The nanobody in this example covers a patch of helices and neighboring loops on a GDSL-type esterase/lipase family protein from Sphingomonas. On this surface, aromatic side chains lie among charged and polar ones. All structures and binding effects described here come from computation, not from measurement.

Target: MRQAIAAAQIRLIEARGKKAARPDVVFLGDSITEFWLEADPWMFWPRRRNLGVSGSTTADMLIRFERDVVPLQPKILHVMGGTNDLWYGAPGPEASDSIANLVRIAERSKQLGISLILAAPPPISATAESLFASPHLYPVLVEALQRYGAAHDLVYVDYGDSLRDEHGGLRPRYTTDGVHLTRAGYHAMRQQTKQALRQLGA

Starting nanobody: QVQLVETGGGLVQPGGSLKLSCAASGSIFGILLFGWYRQAPGKQRELVATMNYFGNTKSEDSVKGRFTISRDNAKNTVYLQMNSLKPEDTAVYYCNAERRMYGTEDYWGQGTQVTVSS

Modelled complex:
């Protein structure tokens, strides 16, 4: 029954989103963003478009920002990335290329009058760290995004605040593979997301 | 690397039931979709049912209402419950897992025979 209700809500939200000429909010990201639509579909209703794509690095996201986000002219962009960069081996010293891609999205958003929510991705669980090429750069990425957000008066969100355990990793109840979130994980993020959107008038 | 091993096949009478198991071992990171396929002699392999990361399922029309895919996360095992079996369900059944992180990778089991006959 719960699956049927969720599926019906997703179909309704997708139909309404396709009817809207200009979304109020676009979510740009990777699989963690992509899965969010199914896990918490009311977050994306009525005029909020999910543009998460599994496997996207921050470089891929910069390309899709120009190709897919800019033509939609949203009022608000929620951007969250870097997990796949860490998986593959974040390019540049201290994840600098990954950070630069996200900063470029932020700079372009400002030029276009799009209000930005800059979000740090969820932490990696201790059990999943060995699968990543550069897991030690996760705190480097998060600190750089926090600093950039503060310096430019952006709405910044660290979803780890709702998701991490006492050791800083992704809490086991919020994941099955140490990276991707359960429905409970997305629900735990909900209030941070709502607060960030409210700060920008949504 | 993901390894998939199917079990639970066998001989069953029409109208009977059978439950197949697919045990997954190795790294399941990035597996977004599990599926059951079947291949009857002389025919192309066809999709039977799928389950996504959140547990949402889809069954093909030929088995809808009769076959149910499910999962036990603690055991890393995916199941196919087959009810109201018909002779045309006779086939080798294969488990499939799709990883979608840095490209699409498919993993297949060796298959398990299901025979439905009087």
């Amino acid at each position: 029954m719960r699956q049927a209700i969720a599926a019906a809500q997703i179909r309704l939200i997708e139909a309404r989103g396709k009817k809207a000429a200009r979304p109020d909010v676009v979510f740009l990201g990777d699989s963690i963003t992509e899965f969010w639509l199914e896990a918490d579909p009311w977050m994306f209703w009525p005029r909020r478009r999910n543009l998460g794509v599994s496997g996207s690095t921050t470089a891929d996201m910069l390309i899709r920002f120009e190709r897919d986000v800019v033509p939609l002219q949203p009022k608000i962009l929620h951007v969250m990335g870097g997990t796949n960069d860490l998986w593959y081996g974040a390019p540049g010293p201290e994840a600098s290329d990954s950070i630069a891609n996200l900063v470029r999205i932020a700079e372009r958003s400002k030029q276009l009058g799009i209000s930005l929510i800059l979000a740090a991705p969820p932490p990696i669980s201790a059990t999943a760290e060995s699968l990543f090429a550069s897991p030690h750069l996760y705190p480097v990425l998060v600190e750089a995004l926090q600093r950039y957000g503060a310096a430019h008066d952006l709405v910044y969100v660290d979803y780890g605040d709702s998701l991490r355990d006492e050791h800083g990793g992704l809490r086991p109840r919020y994941t099955t593979d140490g990276v991707h979130l359960t429905r409970a994980g997305y629900h735990a993020m909900r209030q941070q997301t709502k607060q960030a959107l409210r700060q920008l008038g949504a | 690397q993901v390894q998939l091993v199917e079990t639970g096949g066998g001989l069953v009478q029409p109208g009977g039931s059978l439950k197949l198991s697919c045990a997954a071992s190795g790294s399941i990171f990035g597996i977004l979709l599990f599926g059951w396929y079947r291949q009857a002699p002389g025919k192309q392999r066809e999709l039977v049912a799928t389950m996504n990361y959140f547990g949402n399922t889809k069954s093909e029309d030929s088995v809808k209402g009769r076959f149910t895919i499910s999962r036990d996360n603690a055991k890393n095992t995916v199941y196919l419950q087959m009810n109201s079996l018909k002779p045309e369900d006779t086939a080798v059944y294969y488990c499939n897992a799709e990883r979608r992180m840095y490209g699409t990778e498919d993993y297949w089991g060796q298959g398990t025979q299901v025979t439905v006959s009087s």

Residues are numbered sequentially along each chain, not by an antibody convention. Every substitution is in the binder, and each variant is compared with the parent sequence, the best design up to that point.

Under F29I and L32D, both in CDR1, predicted affinity holds steady. Ile29 keeps much of the phenylalanine's packing, including target Trp87 and Val179, but trades Phe132 and His180 for Ala128. Asp32, like the leucine, lies against target Phe35. The pose shifts and binder Arg100 gains a salt bridge with target Glu34, so gains and losses may cancel. The parent stays.

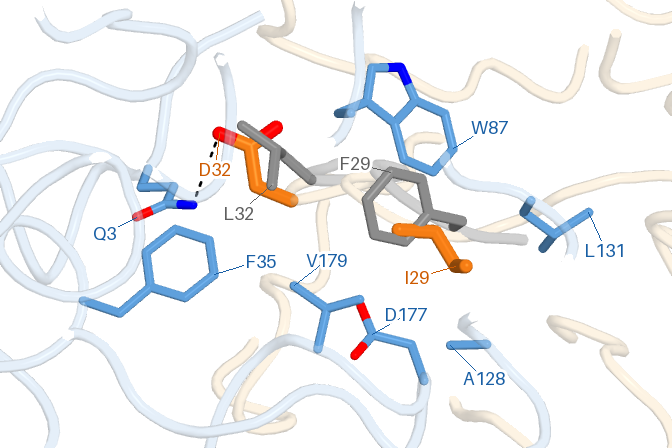
F29I and L32D near target Phe35, Trp87 and Val179, with old side chains gray, new ones orange and target residues blue. These views use one predicted model apiece and draw its polar contacts as dashes; only those that persist from model to model count as bonds in the text.

The modeled complex suggests that Y53N with G55K, in CDR2, loosens binding. In the parent, Tyr53 packs against target Phe35 and His180 and hydrogen-bonds to Thr176 and the His180 backbone, while binder Gly55 makes no stable contact. The variant cannot be placed reliably, and either substitution could be responsible.

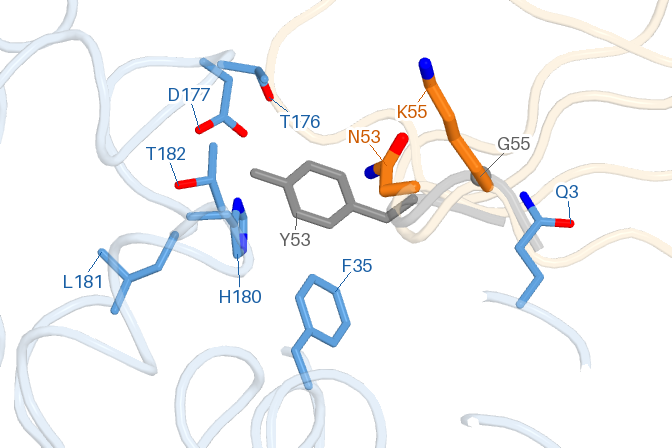
Y53N and G55K, overlaid on the parent's pose, near target Phe35, Thr176 and His180.

The predicted effect of Y53F alone is a reduction in binding, again without a dependable pose. Phenylalanine keeps the ring and lacks only the hydroxyl, which suggests that hydrogen bonding to the target loop around Thr176 helps seat the binder.

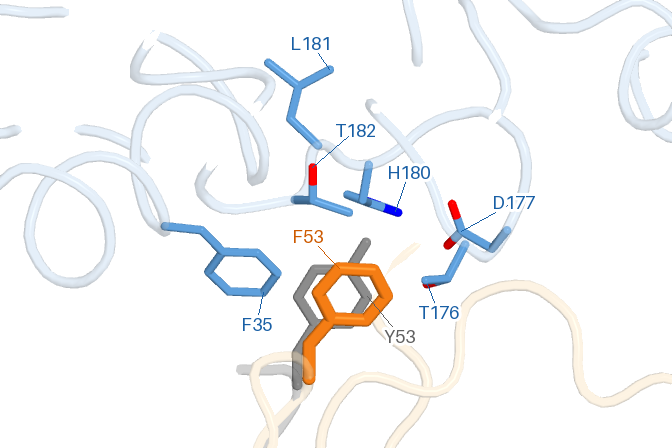
Y53F beside target Phe35, Thr176 and His180.

Combining F29N and Y53D gives what is probably a weaker binder, by prediction, and its position on the target is uncertain. Two rings that rest against target residues such as Trp87 and Phe35 become short polar groups. Lost packing is a plausible cause, though the two effects cannot be separated.

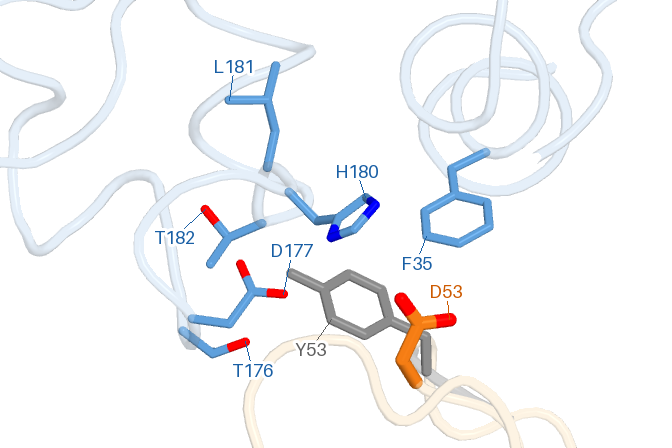
Y53D, overlaid on the parent's pose, near target Phe35, Asp177 and His180.

With Y102F, in CDR3, computed affinity is about the same. The tyrosine contacts target Asn84 and Tyr88, and the phenylalanine contacts Trp87 and Tyr88. This hydroxyl seems dispensable, but removing it brings no advantage, and the parent is retained.

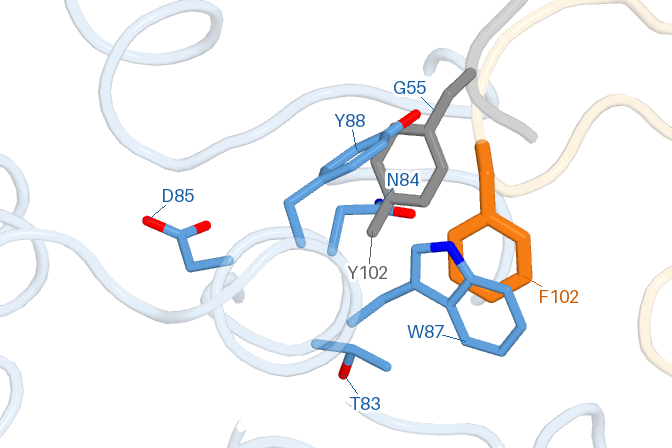
Y102F beside target Asn84, Trp87 and Tyr88.

Modeling indicates that N56D, in CDR2, tightens binding. The asparagine hydrogen-bonds to target Glu38, whereas the aspartate packs against Gln3 and forms a salt bridge with Arg183. Binder Arg100 also pairs with target Glu34, although binder Tyr53 loses contact with target Phe35. The new charge pairs likely outweigh the losses, and this variant becomes the parent sequence.

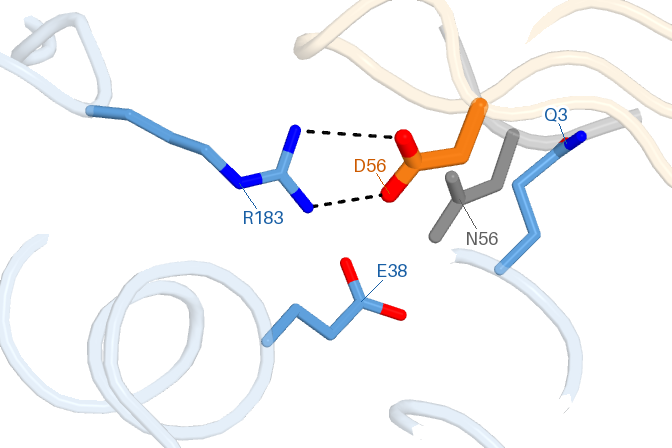
N56D among target Gln3, Glu38 and Arg183.

The computed effect of F29P with R100M is weaker binding, with no trustworthy pose. Proline restricts the CDR1 backbone and removes the ring that touches target Trp87 and Leu131. Methionine, in CDR3, cannot reproduce the arginine's salt bridge with target Glu34. Either change could account for the result.

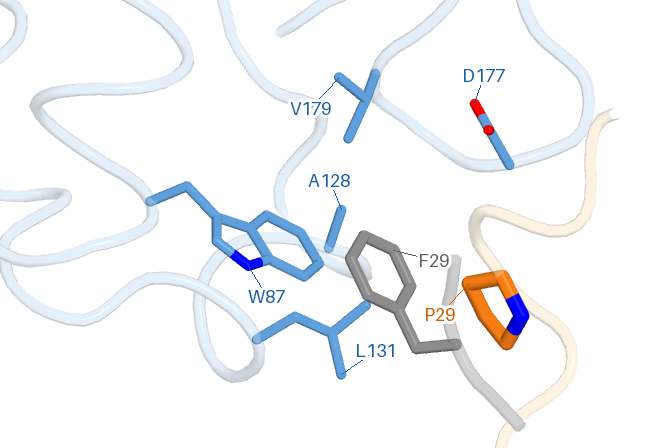
F29P near target Trp87, Leu131 and Val179.

Y102F, now in the Asp56 background, is expected to be a neutral change. The ring keeps target Trp87 but loses Tyr88, while binder Arg100 gains contact with target Phe35. The exchange appears even, and the substitution is not kept.

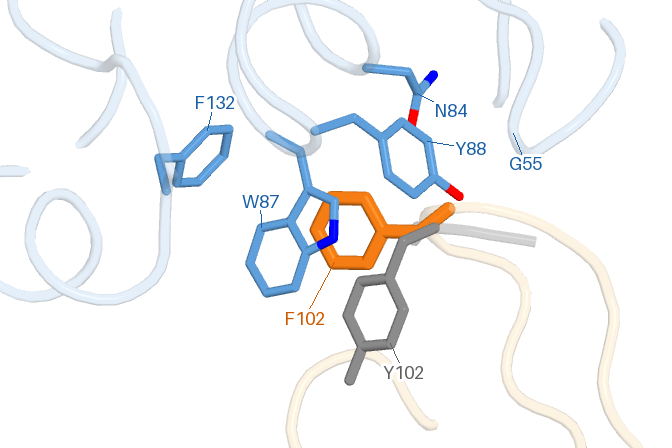
Y102F near target Trp87 and Tyr88.

Under F29V and Y102M, predicted affinity goes up. Val29 retains target Trp87, Asp177 and Val179 while releasing Leu131, and Met102 retains Tyr88 while releasing Trp87. Nearby, the backbone of binder Gly30 and the side chain of Tyr53 gain hydrogen bonds to target Asp177, and Tyr53 packs against Thr176. Slimmer side chains may let the binder settle closer to this loop, though neither substitution is tested alone. Both are carried forward.

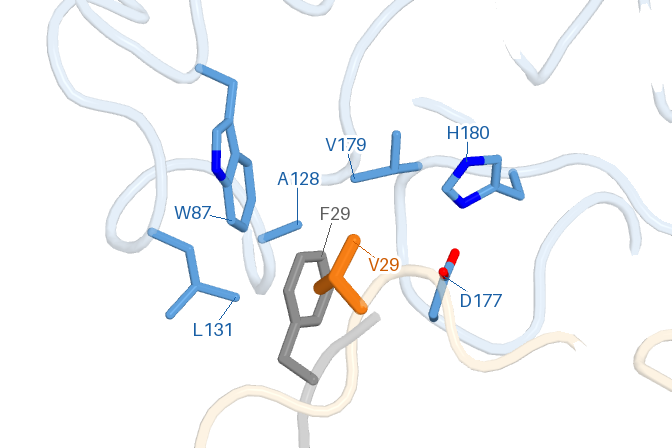
F29V beside target Trp87, Asp177 and Val179.

The models suggest that S27I with R100S greatly loosens binding, and they yield no reliable complex. Ser27, in CDR1, has no persistent target contact in the parent, whereas Arg100 pairs with target Glu34. Losing that salt bridge is the likelier explanation, but isoleucine could also disturb CDR1.

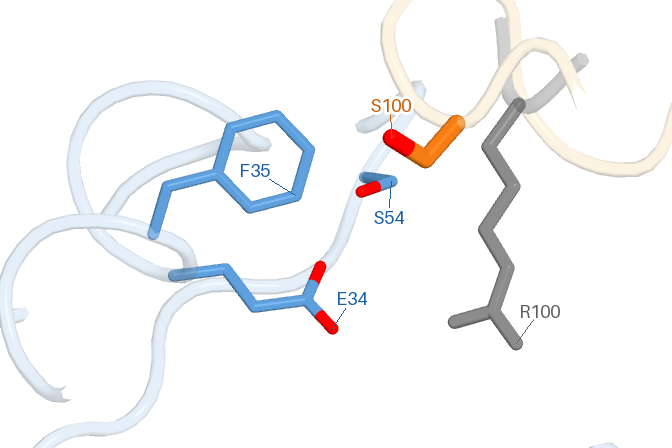
R100S near target Glu34, Phe35 and Ser54.

The predicted effect of R100H with M101F, both in CDR3, is an improvement. His100 replaces the salt bridge to target Glu34 with a hydrogen bond and packs against Phe35, so an arginine is evidently not required. Phe101 preserves the methionine's contact with target Trp87 and its backbone hydrogen bond to target Gly55, and adds Val179 and His180. Binder Tyr53 also exchanges target Leu181 for Phe35. Broader ring packing may explain the gain, and the pair enters the parent sequence.

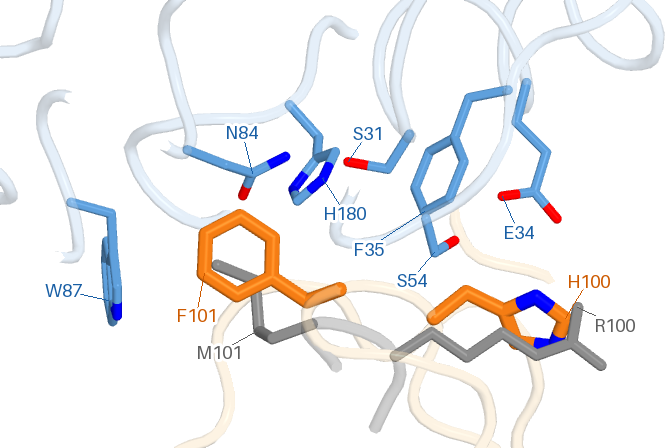
R100H and M101F among target Glu34, Phe35, Trp87 and His180.

N52D, in CDR2, is predicted to make a much poorer binder. The asparagine only grazes target Glu38. The aspartate finds a salt bridge with target Arg2 but brings a negative charge close to Glu38, and repulsion probably dominates. A new salt bridge has to be weighed against the other charges around it.

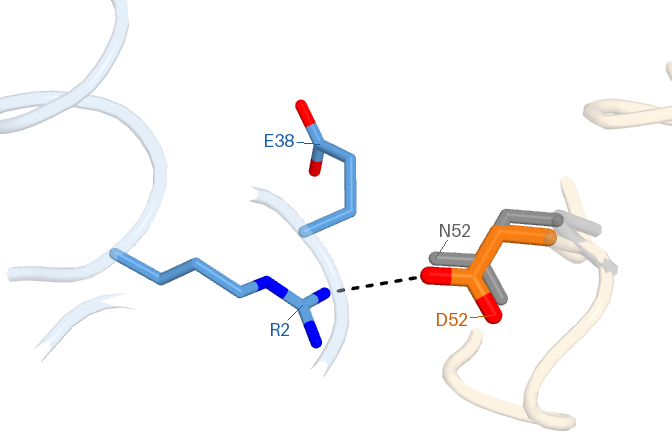
N52D with target Arg2 and Glu38.

With L32R, computed affinity rises. Arginine maintains the leucine's packing against target Phe35 and adds a salt bridge with Glu38. Its hydrocarbon stem and charged tip seem well matched to an aromatic ring beside an acid. This variant becomes the parent.

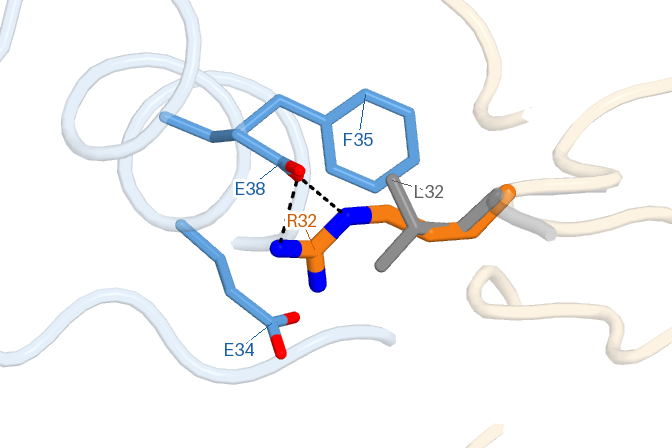
L32R beside target Glu34, Phe35 and Glu38.

The modeled complex suggests that Y53F with G103R weakens binding. In the parent, Tyr53 hydrogen-bonds to the backbones of target Thr176, Asp177 and His180 and to the Asp177 side chain. Phe53 makes none of these bonds and also loses packing against Thr176 and Leu181. In CDR3, Gly103 brushes target Ser54 and Gly55, and Arg103 finds no lasting partner. The missing hydroxyl is the likely cause, consistent with Y53F alone.

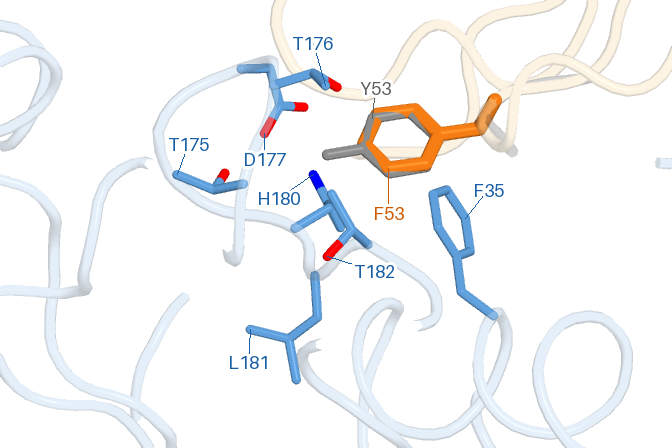
Y53F beside target Thr176, Asp177, His180 and Leu181.

The expected effect of T57S, in CDR2, is neutral. Threonine makes only glancing contact with target Gln3, and serine has no regular contact. Little seems to depend on this methyl group, and the parent is unchanged.

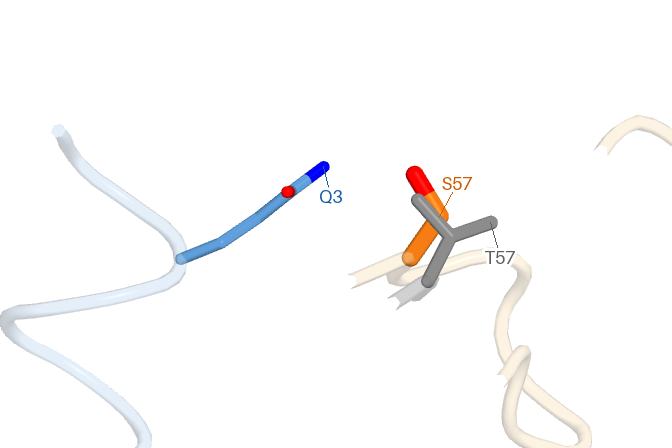
T57S near target Gln3.

Y53F with M102P is predicted to bind far more weakly. Phe53 again lacks the tyrosine's hydrogen bonds. Pro102 gives up the methionine's packing on target Tyr88 and only skims Ser54 and Gly55. Binder His100 gains contact with target Ser54, but binder Phe101 loses its backbone hydrogen bond to target Gly55. The pair appears to weaken the CDR2 and CDR3 attachments at once.

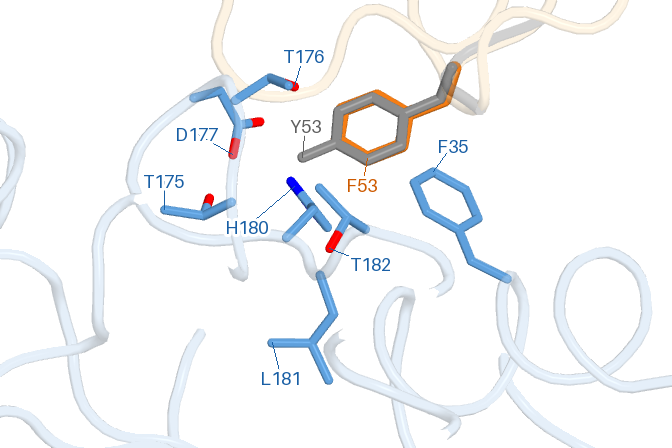
Y53F near target Phe35, Asp177 and His180.

Under R99Q and M102P, both in CDR3, predicted affinity goes down. Arg99 lightly touches target Trp87, and Gln99 has no consistent partner. Pro102 leaves target Tyr88 for Ser54, to which binder His100 now hydrogen-bonds. Binder Tyr53 gains a hydrogen bond to target Thr176 but loses its packing there, and both Tyr53 and Gly30 lose a hydrogen bond to target Asp177. Proline may reshape CDR3 and shift the binder, although its effect is not isolated.

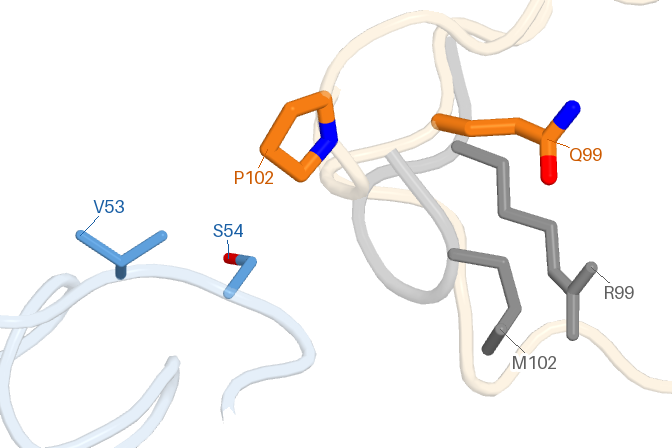
R99Q and M102P near target Val53 and Ser54, with the parent overlaid on the variant's pose.

The best design overall carries F29V, L32R, N56D, R100H, M101F and Y102M. It has a confidently modeled interface and is predicted to bind far better than the starting nanobody.

Final sequence: QVQLVETGGGLVQPGGSLKLSCAASGSIVGIRLFGWYRQAPGKQRELVATMNYFGDTKSEDSVKGRFTISRDNAKNTVYLQMNSLKPEDTAVYYCNAERHFMGTEDYWGQGTQVTVSS

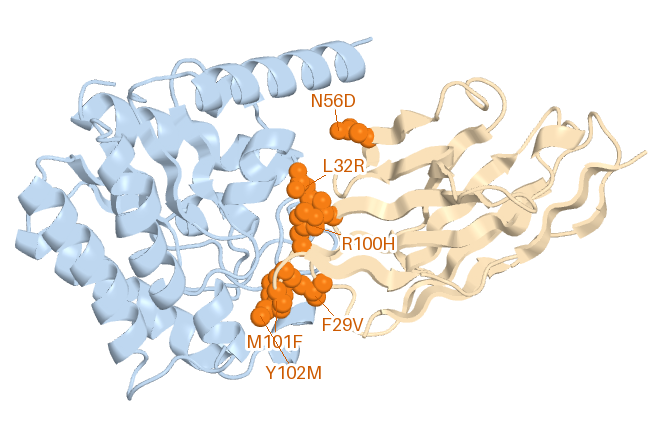
The final complex, with the target pale blue, the binder pale orange and the side chains that differ from the start as orange spheres.

Against this target, the predictions favor a tyrosine at binder position 53, with its ring against target Phe35 and His180 and its hydroxyl available to the loop around Asp177. Binder Phe54, which is never varied, adds broad packing from target Phe35 to Tyr186. Charges do best when matched locally: binder Arg32 to target Glu38 and binder Asp56 to target Arg183. Position 52 favors neutral asparagine, which hydrogen-bonds to target Glu38, and position 100 appears to need a side chain that can bond to target Glu34, such as histidine or arginine. Around target Trp87 and Tyr88, the favored set is hydrophobic, with binder Val29, Phe101 and Met102, though each arrives with a partner substitution.

The clearest changes to avoid are an acid at position 52 and loss of the Tyr53 hydroxyl. On less direct evidence, from paired substitutions, the predictions also disfavor proline at 29 or 102, asparagine at 29, and methionine or serine at 100.